# Shaping an antibody against an Rrf2 family regulator

The target is an Rrf2 family transcriptional regulator from the Parcubacteria group. The site of interest spans helices and loops in its N-terminal half.

Target sequence: MKFSTKAEYGLRAIMHLADSDEPVSLASIAKIENISLAYLERIFAMLKKADLITSFKGVQGGYILSKPANQVNVAEIVQALEGELYKIDCAECNVTCCKVHPVWQKLYEQIDSTLNSITLKDLI

Starting antibody Fv: VH: QVQLVQSGAEVKKPGSSVKVSCKASGGTFRDYAIHWVRQAPGQGLEWMGIIDPYRDEIYYNQRFKGRVTITADESTSTAYMELSSLRSEDTAVYYCARILFVHQPDSGLAVWGQGTLVTVSS VL: DIVMTQTPLSLSVTPGQPASISCRSSQSTDNDDEFIYVHWYLQKPGQSPQLLIYEESTRFSGVPDRFSGSGSGTDFTLKISRVEAEDVGVYYCMQSSESLSTFGQGTKLEIK

Predicted structure:
Amino acid sequence: MKFSTKAEYGLRAIMHLADSDEPVSLASIAKIENISLAYLERIFAMLKKADLITSFKGVQGGYILSKPANQVNVAEIVQALEGELYKIDCAECNVTCCKVHPVWQKLYEQIDSTLNSITLKDLI
Amino acid sequence: QVQLVQSGAEVKKPGSSVKVSCKASGGTFRDYAIHWVRQAPGQGLEWMGIIDPYRDEIYYNQRFKGRVTITADESTSTAYMELSSLRSEDTAVYYCARILFVHQPDSGLAVWGQGTLVTVSS
Amino acid sequence: DIVMTQTPLSLSVTPGQPASISCRSSQSTDNDDEFIYVHWYLQKPGQSPQLLIYEESTRFSGVPDRFSGSGSGTDFTLKISRVEAEDVGVYYCMQSSESLSTFGQGTKLEIK
Repeated sequence: MKFSTKAEYGLRAIMHLADSDEPVSLASIAKIENISLAYLERIFAMLKKADLITSFKGVQGGYILSKPANQVNVAEIVQALEGELYKIDCAECNVTCCKVHPVWQKLYEQIDSTLNSITLKDLI
Repeated sequence: QVQLVQSGAEVKKPGSSVKVSCKASGGTFRDYAIHWVRQAPGQGLEWMGIIDPYRDEIYYNQRFKGRVTITADESTSTAYMELSSLRSEDTAVYYCARILFVHQPDSGLAVWGQGTLVTVSS
Repeated sequence: DIVMTQTPLSLSVTPGQPASISCRSSQSTDNDDEFIYVHWYLQKPGQSPQLLIYEESTRFSGVPDRFSGSGSGTDFTLKISRVEAEDVGVYYCMQSSESLSTFGQGTKLEIK
């Protein structure tokens, strides 16, 4: 299984907020992570839409977590950036595909459970 | 100091294949996707496809309908583009180009090879 | 599926005067689910293309500040505030999304 680059860099970027007592600028994160500022802005827009981060006004702009790091689980971040990890439409799936569907559903439920058990605080 | 050096010009007959190489120096080969772009004489740039070694992904412009095969050899830091079933309209300069930001295949194409002229004539 | 339409296709400019090149995408870059970028290139006569502007408005390293990019949604513009003789060549916009890219037709810039 492979998560998107958005999820990888989104998680790496939000860790900079969890590791800081003060608002963090996107420019500083983009420099540290060696990614474009535009890419990071789009990732943070998704995180903000999910209410995981809060922005502050200013020339450079800054962000903090919307809640304490021990209350933000990795599942919320991955969901904000990846959407649904697994879905099946049996109307577009043959009989054999539908019969093996419970195997994949079980797997993804375990992945979701695992991600829900990990908080940003656990990664500091 | 990043450079992309392509293989030399080729003359091919219709129906044959050509394989153009693109050797990358500077930086970590696996971190940077390589795009392939061609330009027929007097015409604009046409995107052909991309290889992303970081994600082990390859995508093609569907216009070529399976005639293009893009590969890479990480041990030699070299990407390859093979175009099969050549036609006279495939006469063009073929470029490889490397992305600007690591792991961002949609970033701008910051480094370009010198181009490889492929001439298809009977 | 994506079409990038450039206007004009040819442009003749007196040295020192401004130039403006437009690029229109058939698909909007205002998309929360899919990151879409527009880049600009110059191909000088007899040379490989070179990156000018990436991600709509950011100048690539070494590009003179007389070049600027702007735009969002479906409409993007490259501007040259004062055209110089070295600016002759063909300008291309390119849209990239999900590892797929599409070039515009090109705009040939000549000195009058």

Heavy- and light-chain residues carry the prefixes H: and L: and are numbered sequentially along each chain; target residues have no prefix. Every structure and every effect on binding described here comes from computation rather than experiment.

## The aromatic residues of CDR-L1

What happens when L:F35Q exchanges a ring for a polar amide?

Result: The mutation is expected to reduce affinity, so L:F35 stays. Neither this candidate nor the starting design can be placed reliably on the target, which leaves no contacts to explain the loss.

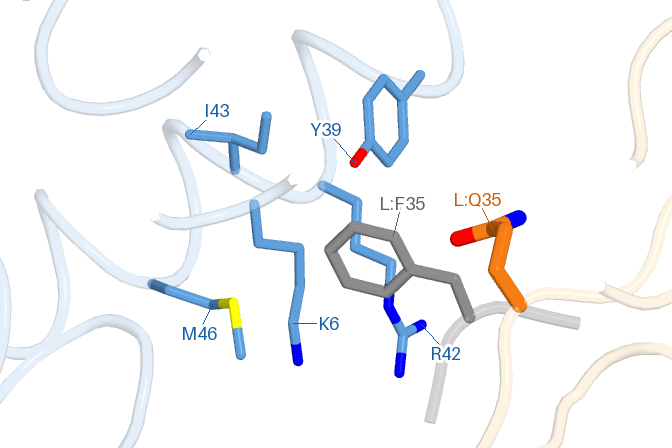
L:F35Q near K6, Y39, R42 and M46, with the old side chain gray, the new one orange and target residues blue. Here and below, any dashes link polar atoms that lie close in one sampled model; the text counts only contacts that most of the models share.

What about a branched hydrophobic side chain, with L:F35I?

Result: This too is expected to reduce affinity and is dropped. The pose remains uncertain, but hydrophobicity alone seems a poor substitute for phenylalanine.

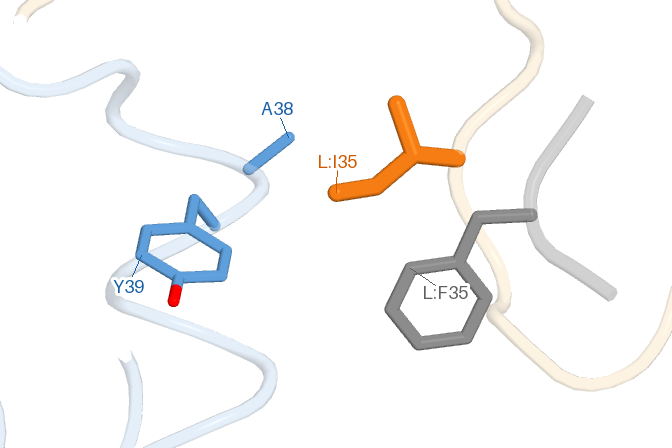
L:F35I beside A38 and Y39, with the old binder laid onto the new pose.

How does a smaller, polar ring fare two positions along, with L:Y37H?

Result: Predicted affinity is about unchanged, and the starting design is kept. There is still no dependable pose in which to compare the rings.

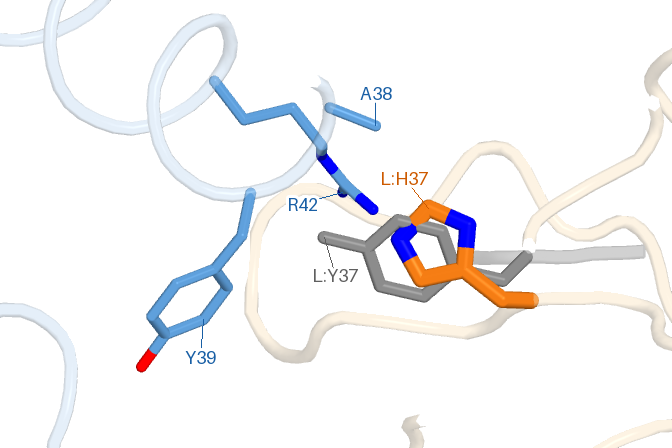
L:Y37H with A38, Y39 and R42.

## The heavy-chain loops alongside CDR-L1

What if H:R55T in CDR-H2, H:H103S and H:Q104W in CDR-H3, and L:F35D arrive together?

Result: The combination is expected to reduce affinity and is set aside. It makes the binder more negative and redistributes its rings, but without a trustworthy pose the cause is unclear.

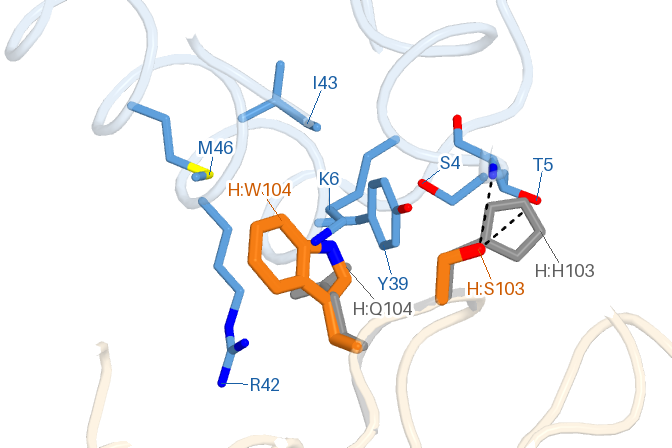
H:Q104W and H:H103S near T5, K6, Y39 and R42, with the old binder laid onto the new pose.

What does H:R55T do alone?

Result: Trading this long, positive side chain for a short, neutral one is expected to reduce affinity. H:R55 stays, although the binding geometry is too uncertain to show why it helps.

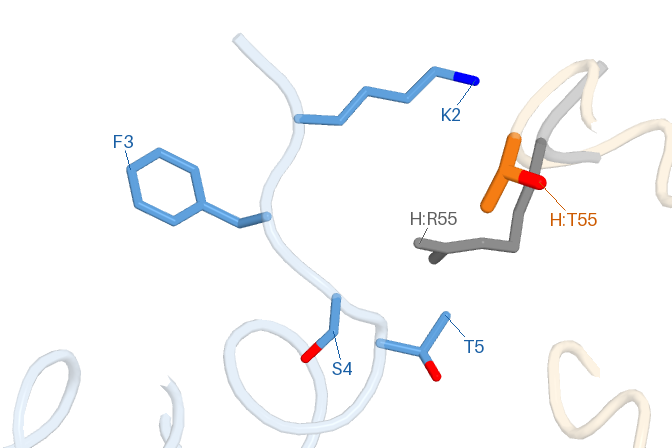
H:R55T with K2, F3, S4 and T5.

## CDR-L1 and the helix bearing R42

Suppose L:I36T adds a hydroxyl while L:Y37F removes one?

Result: The pair is expected to enhance affinity and becomes the best design so far. A credible pose now emerges, in which the backbone of L:T36 hydrogen-bonds to R42 and L:F37 rests against A38, Y39 and R42. A methyl group, an aromatic ring and an arginine's hydrocarbon stem plausibly suit phenylalanine, though this candidate cannot separate the two mutations.

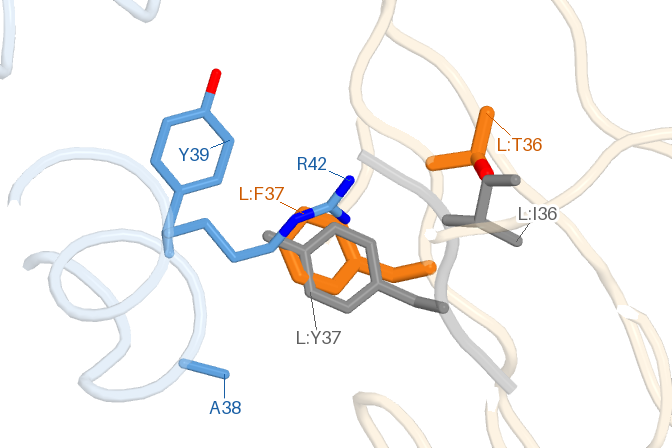
L:Y37F and L:I36T beside A38, Y39 and R42.

What follows when L:D33Y replaces a small acid with a large aromatic?

Result: Enhanced affinity is expected, and the mutation is carried forward. L:Y33 keeps the aspartate's backbone hydrogen bond to K6 and also lies against M46, L81, E82 and G83. Elsewhere, H:H103 gains a backbone bond to T5 and L:E56 a salt bridge with R42, while H:V102 leaves N34 and both H:H103 and H:Q104 lose backbone bonds to Y9. The ring's extra packing may explain the gain, but the shifts reach both chains.

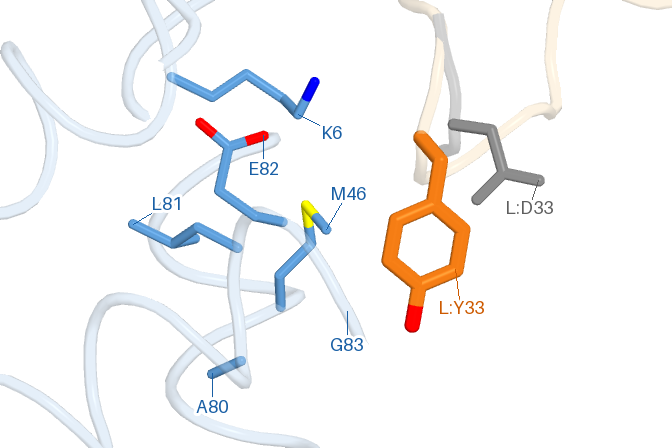
L:D33Y with K6, M46, L81, E82 and G83.

What if L:Y33D and L:F37Y restore two starting residues, leaving L:T36 in place?

Result: Together they are expected to reduce affinity, so L:Y33 and L:F37 remain. The aspartate only grazes K6, giving up the ring's packing, and L:Y37 loses contact with A38. New hydrogen bonds join H:H103 to Y9 and the L:D32 backbone to K6. However, the L:E56 salt bridge disappears, as do the backbone bonds from H:V102 to Y9 and H:H103 to T5. Either mutation could contribute.

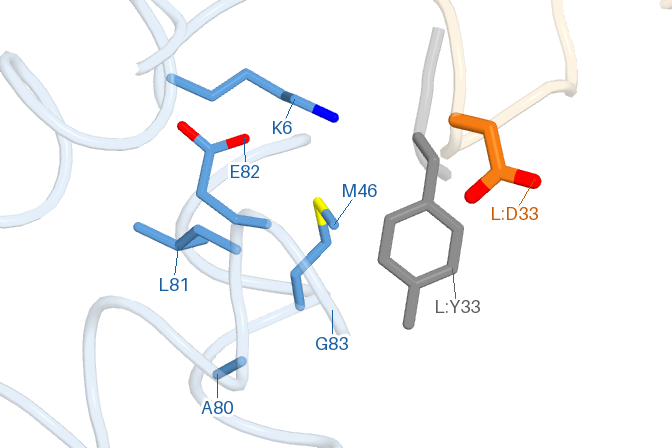
L:Y33D with K6, M46, L81, E82 and G83.

## CDR-H3 and the light-chain loops around Y9 and Y39

How does CDR-H3 respond to the backbone constraint of H:V102P?

Result: Affinity is expected to stay about level, and valine is retained. Proline preserves the backbone bond to Y9, since its carbonyl can still accept one, and adds contact with N34 to no evident benefit.

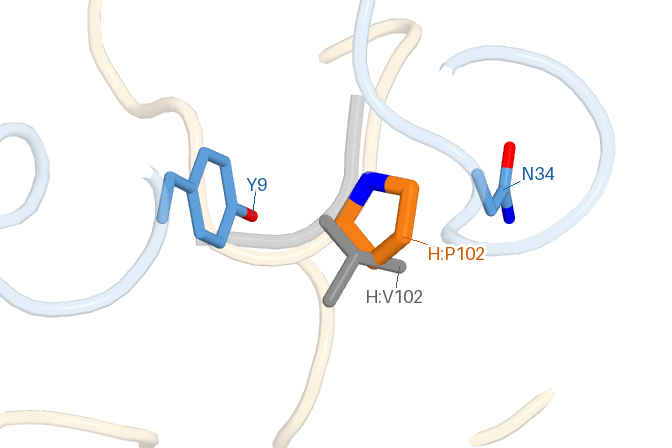
H:V102P beside Y9 and N34.

What difference does a single hydroxyl make, with L:F37Y alone?

Result: It is expected to reduce affinity, so phenylalanine stays. Tyrosine still meets Y39 and R42 but loses A38. Again the L:E56 salt bridge and the backbone bonds of H:V102 and H:H103 vanish. In their place, H:V102 touches N34, H:H103 bonds to Y9 and the L:N31 backbone bonds to R42. The hydroxyl probably fits this patch poorly and changes how the antibody sits.

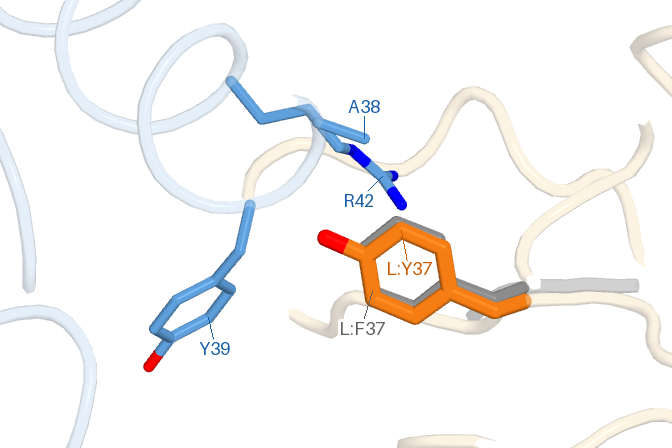
L:F37Y with A38, Y39 and R42.

What comes of combining H:I99G, L:D32E, L:Y33D and, in CDR-L2, L:F60A?

Result: This candidate is expected to enhance affinity, and all four mutations enter the best design so far. The longer L:E32 keeps the contact with M46 and the salt bridge with K49, and adds a backbone bond to K6. L:D33 surrenders the tyrosine's packing and backbone bond, merely brushing K6. Positions H:99 and L:60 have no lasting target contact before or after.

Meanwhile, H:H103 packs against and hydrogen-bonds to E8, and H:Q104 meets T5, while H:Y54 loses its bond to E8 and L:F35 leaves I43. No single mutation can take the credit, but the combination evidently manages without L:Y33.

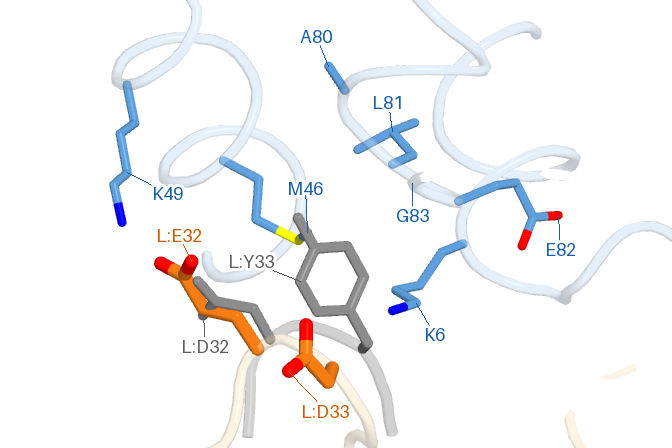
L:Y33D and L:D32E near K6, M46, K49 and E82.

In this background, what happens when H:V102P is paired with H:D106S?

Result: An enhancement in affinity is expected, and both are kept. Proline holds the same backbone bond to Y9, and serine, like aspartate, hardly reaches Y39. R42 gains a bond to the L:N31 backbone and loses its salt bridge with L:E56. The local contacts do not explain the gain. Proline was neutral earlier, which hints that removing the charge helps, but the background has changed too.

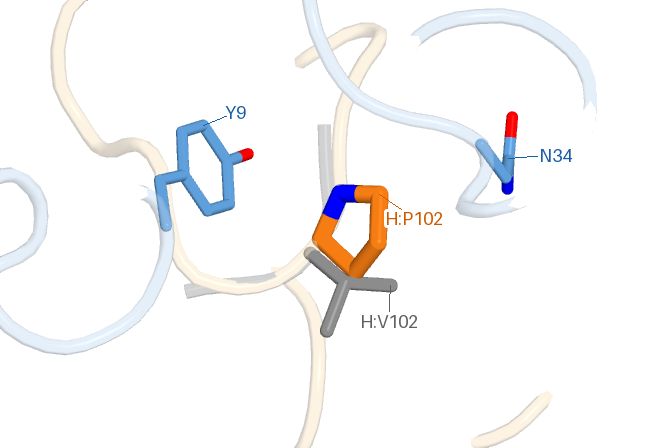
H:V102P with Y9 and N34.

## The phenylalanines facing I35 through M46

What if H:F101Y adds a hydroxyl to one ring while L:F37I makes another position aliphatic?

Result: The pair is expected to reduce affinity sharply and is discarded. H:Y101 retains I35 and S36 and adds N34, whereas L:I37 touches only Y39, losing A38 and R42. The L:N31 bond to R42 also goes, although H:E57 gains a salt bridge with K2. Lost packing at L:37 looks the likelier cause, but neither mutation is tested alone.

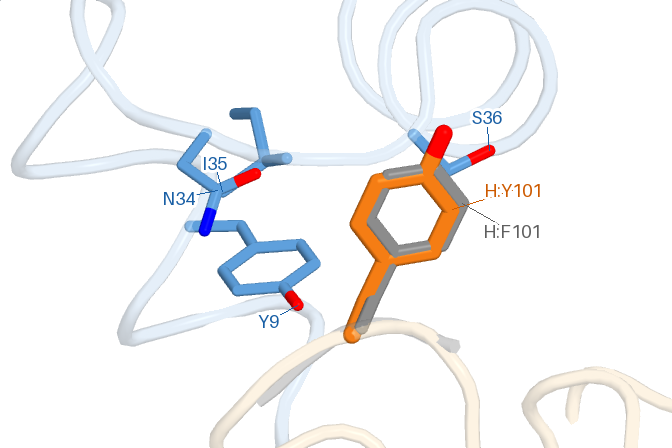
H:F101Y near Y9, N34, I35 and S36.

How does a small polar residue fare, with L:F35S?

Result: A large reduction in affinity is expected, so L:F35 is retained. Its ring spans K6, Y39, R42 and M46, while serine reaches only Y39. Backbone bonds from L:T29 and L:N31 to R42 disappear, along with H:H103 packing against E8. New hydrogen bonds from H:Y54 to E8, H:Q104 to Y9 and the L:E34 backbone to R42 apparently cannot compensate.

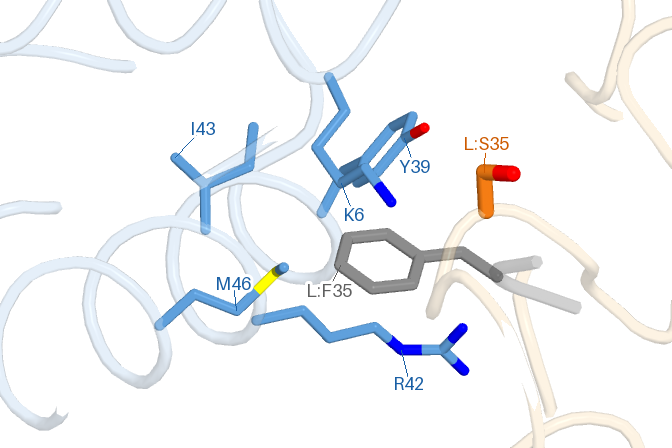
L:F35S with K6, Y39, R42, I43 and M46.

And what of leucine, nonpolar and closer to phenylalanine in size, with L:F35L?

Result: It is also expected to reduce affinity greatly and is not adopted. Leucine keeps K6, Y39 and R42 but misses M46. H:H103 loses its hold on E8 and L:N31 its bond to R42, while H:Y54 bonds to E8 and H:E57 pairs with K2. Since glutamine, isoleucine and serine also fall short, this position seems to need the reach and flat face of a ring.

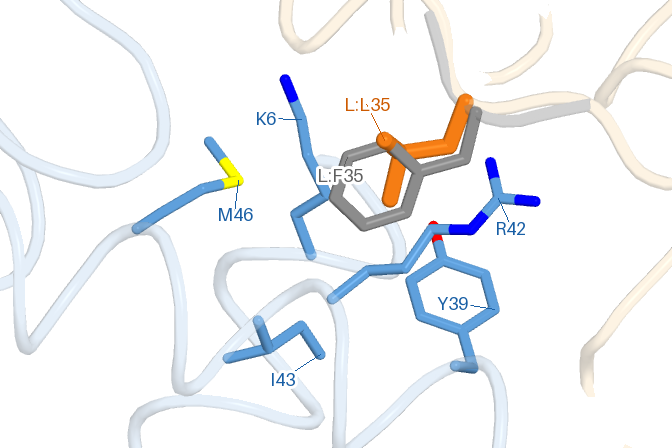
L:F35L with K6, Y39, R42, I43 and M46.

## The interface as a whole

The best design overall carries H:I99G, H:V102P, H:D106S, L:D32E, L:I36T, L:Y37F and L:F60A. Together they are expected to enhance affinity greatly over the start, and the modelled interface is moderately confident.

Final sequence: VH: QVQLVQSGAEVKKPGSSVKVSCKASGGTFRDYAIHWVRQAPGQGLEWMGIIDPYRDEIYYNQRFKGRVTITADESTSTAYMELSSLRSEDTAVYYCARGLFPHQPSSGLAVWGQGTLVTVSS VL: DIVMTQTPLSLSVTPGQPASISCRSSQSTDNEDEFTFVHWYLQKPGQSPQLLIYEESTRASGVPDRFSGSGSGTDFTLKISRVEAEDVGVYYCMQSSESLSTFGQGTKLEIK

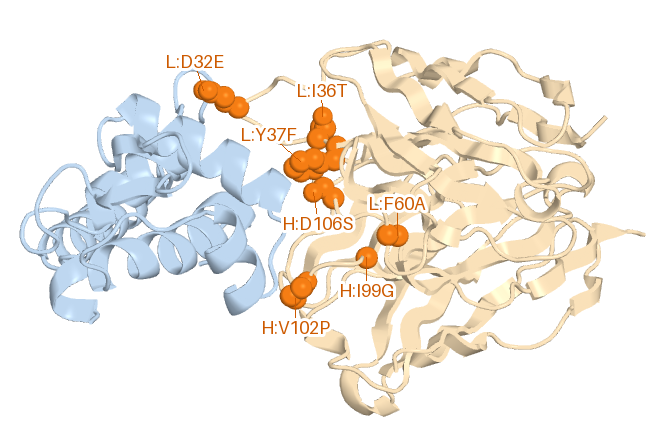
The final complex, with the target pale blue, the binder pale orange and side chains that differ from the start as orange spheres.

What, then, does this target want? The predictions favor phenylalanines at L:35 and L:37, both lying against Y39 and R42, with the first extending to K6 and M46 and the second to A38. Around them, the CDR-L1 backbone bonds to R42 and K6, and an acid at L:32 pairs with K49. L:E55 and L:E98 add hydrogen bonds to S36 and Y39, though alternatives there are untested.

On the heavy chain, the predictions favor arginine over threonine at H:55, where in the final model it forms a salt bridge with E8 and hydrogen bonds to K2, F3 and T5. H:F101 covers I35 and S36, while H:P102, H:H103 and H:Q104 between them engage T5, E8, Y9 and Y39. Proline at H:102, glutamate at L:32, threonine at L:36 and small residues at H:99, H:106 and L:60 are supported only in combinations.

The changes to avoid are polar or aliphatic replacements at L:35, a hydroxyl on the L:37 ring and, probably, removal of that ring. In these models, polar contacts gained elsewhere do not repay the loss of either phenylalanine.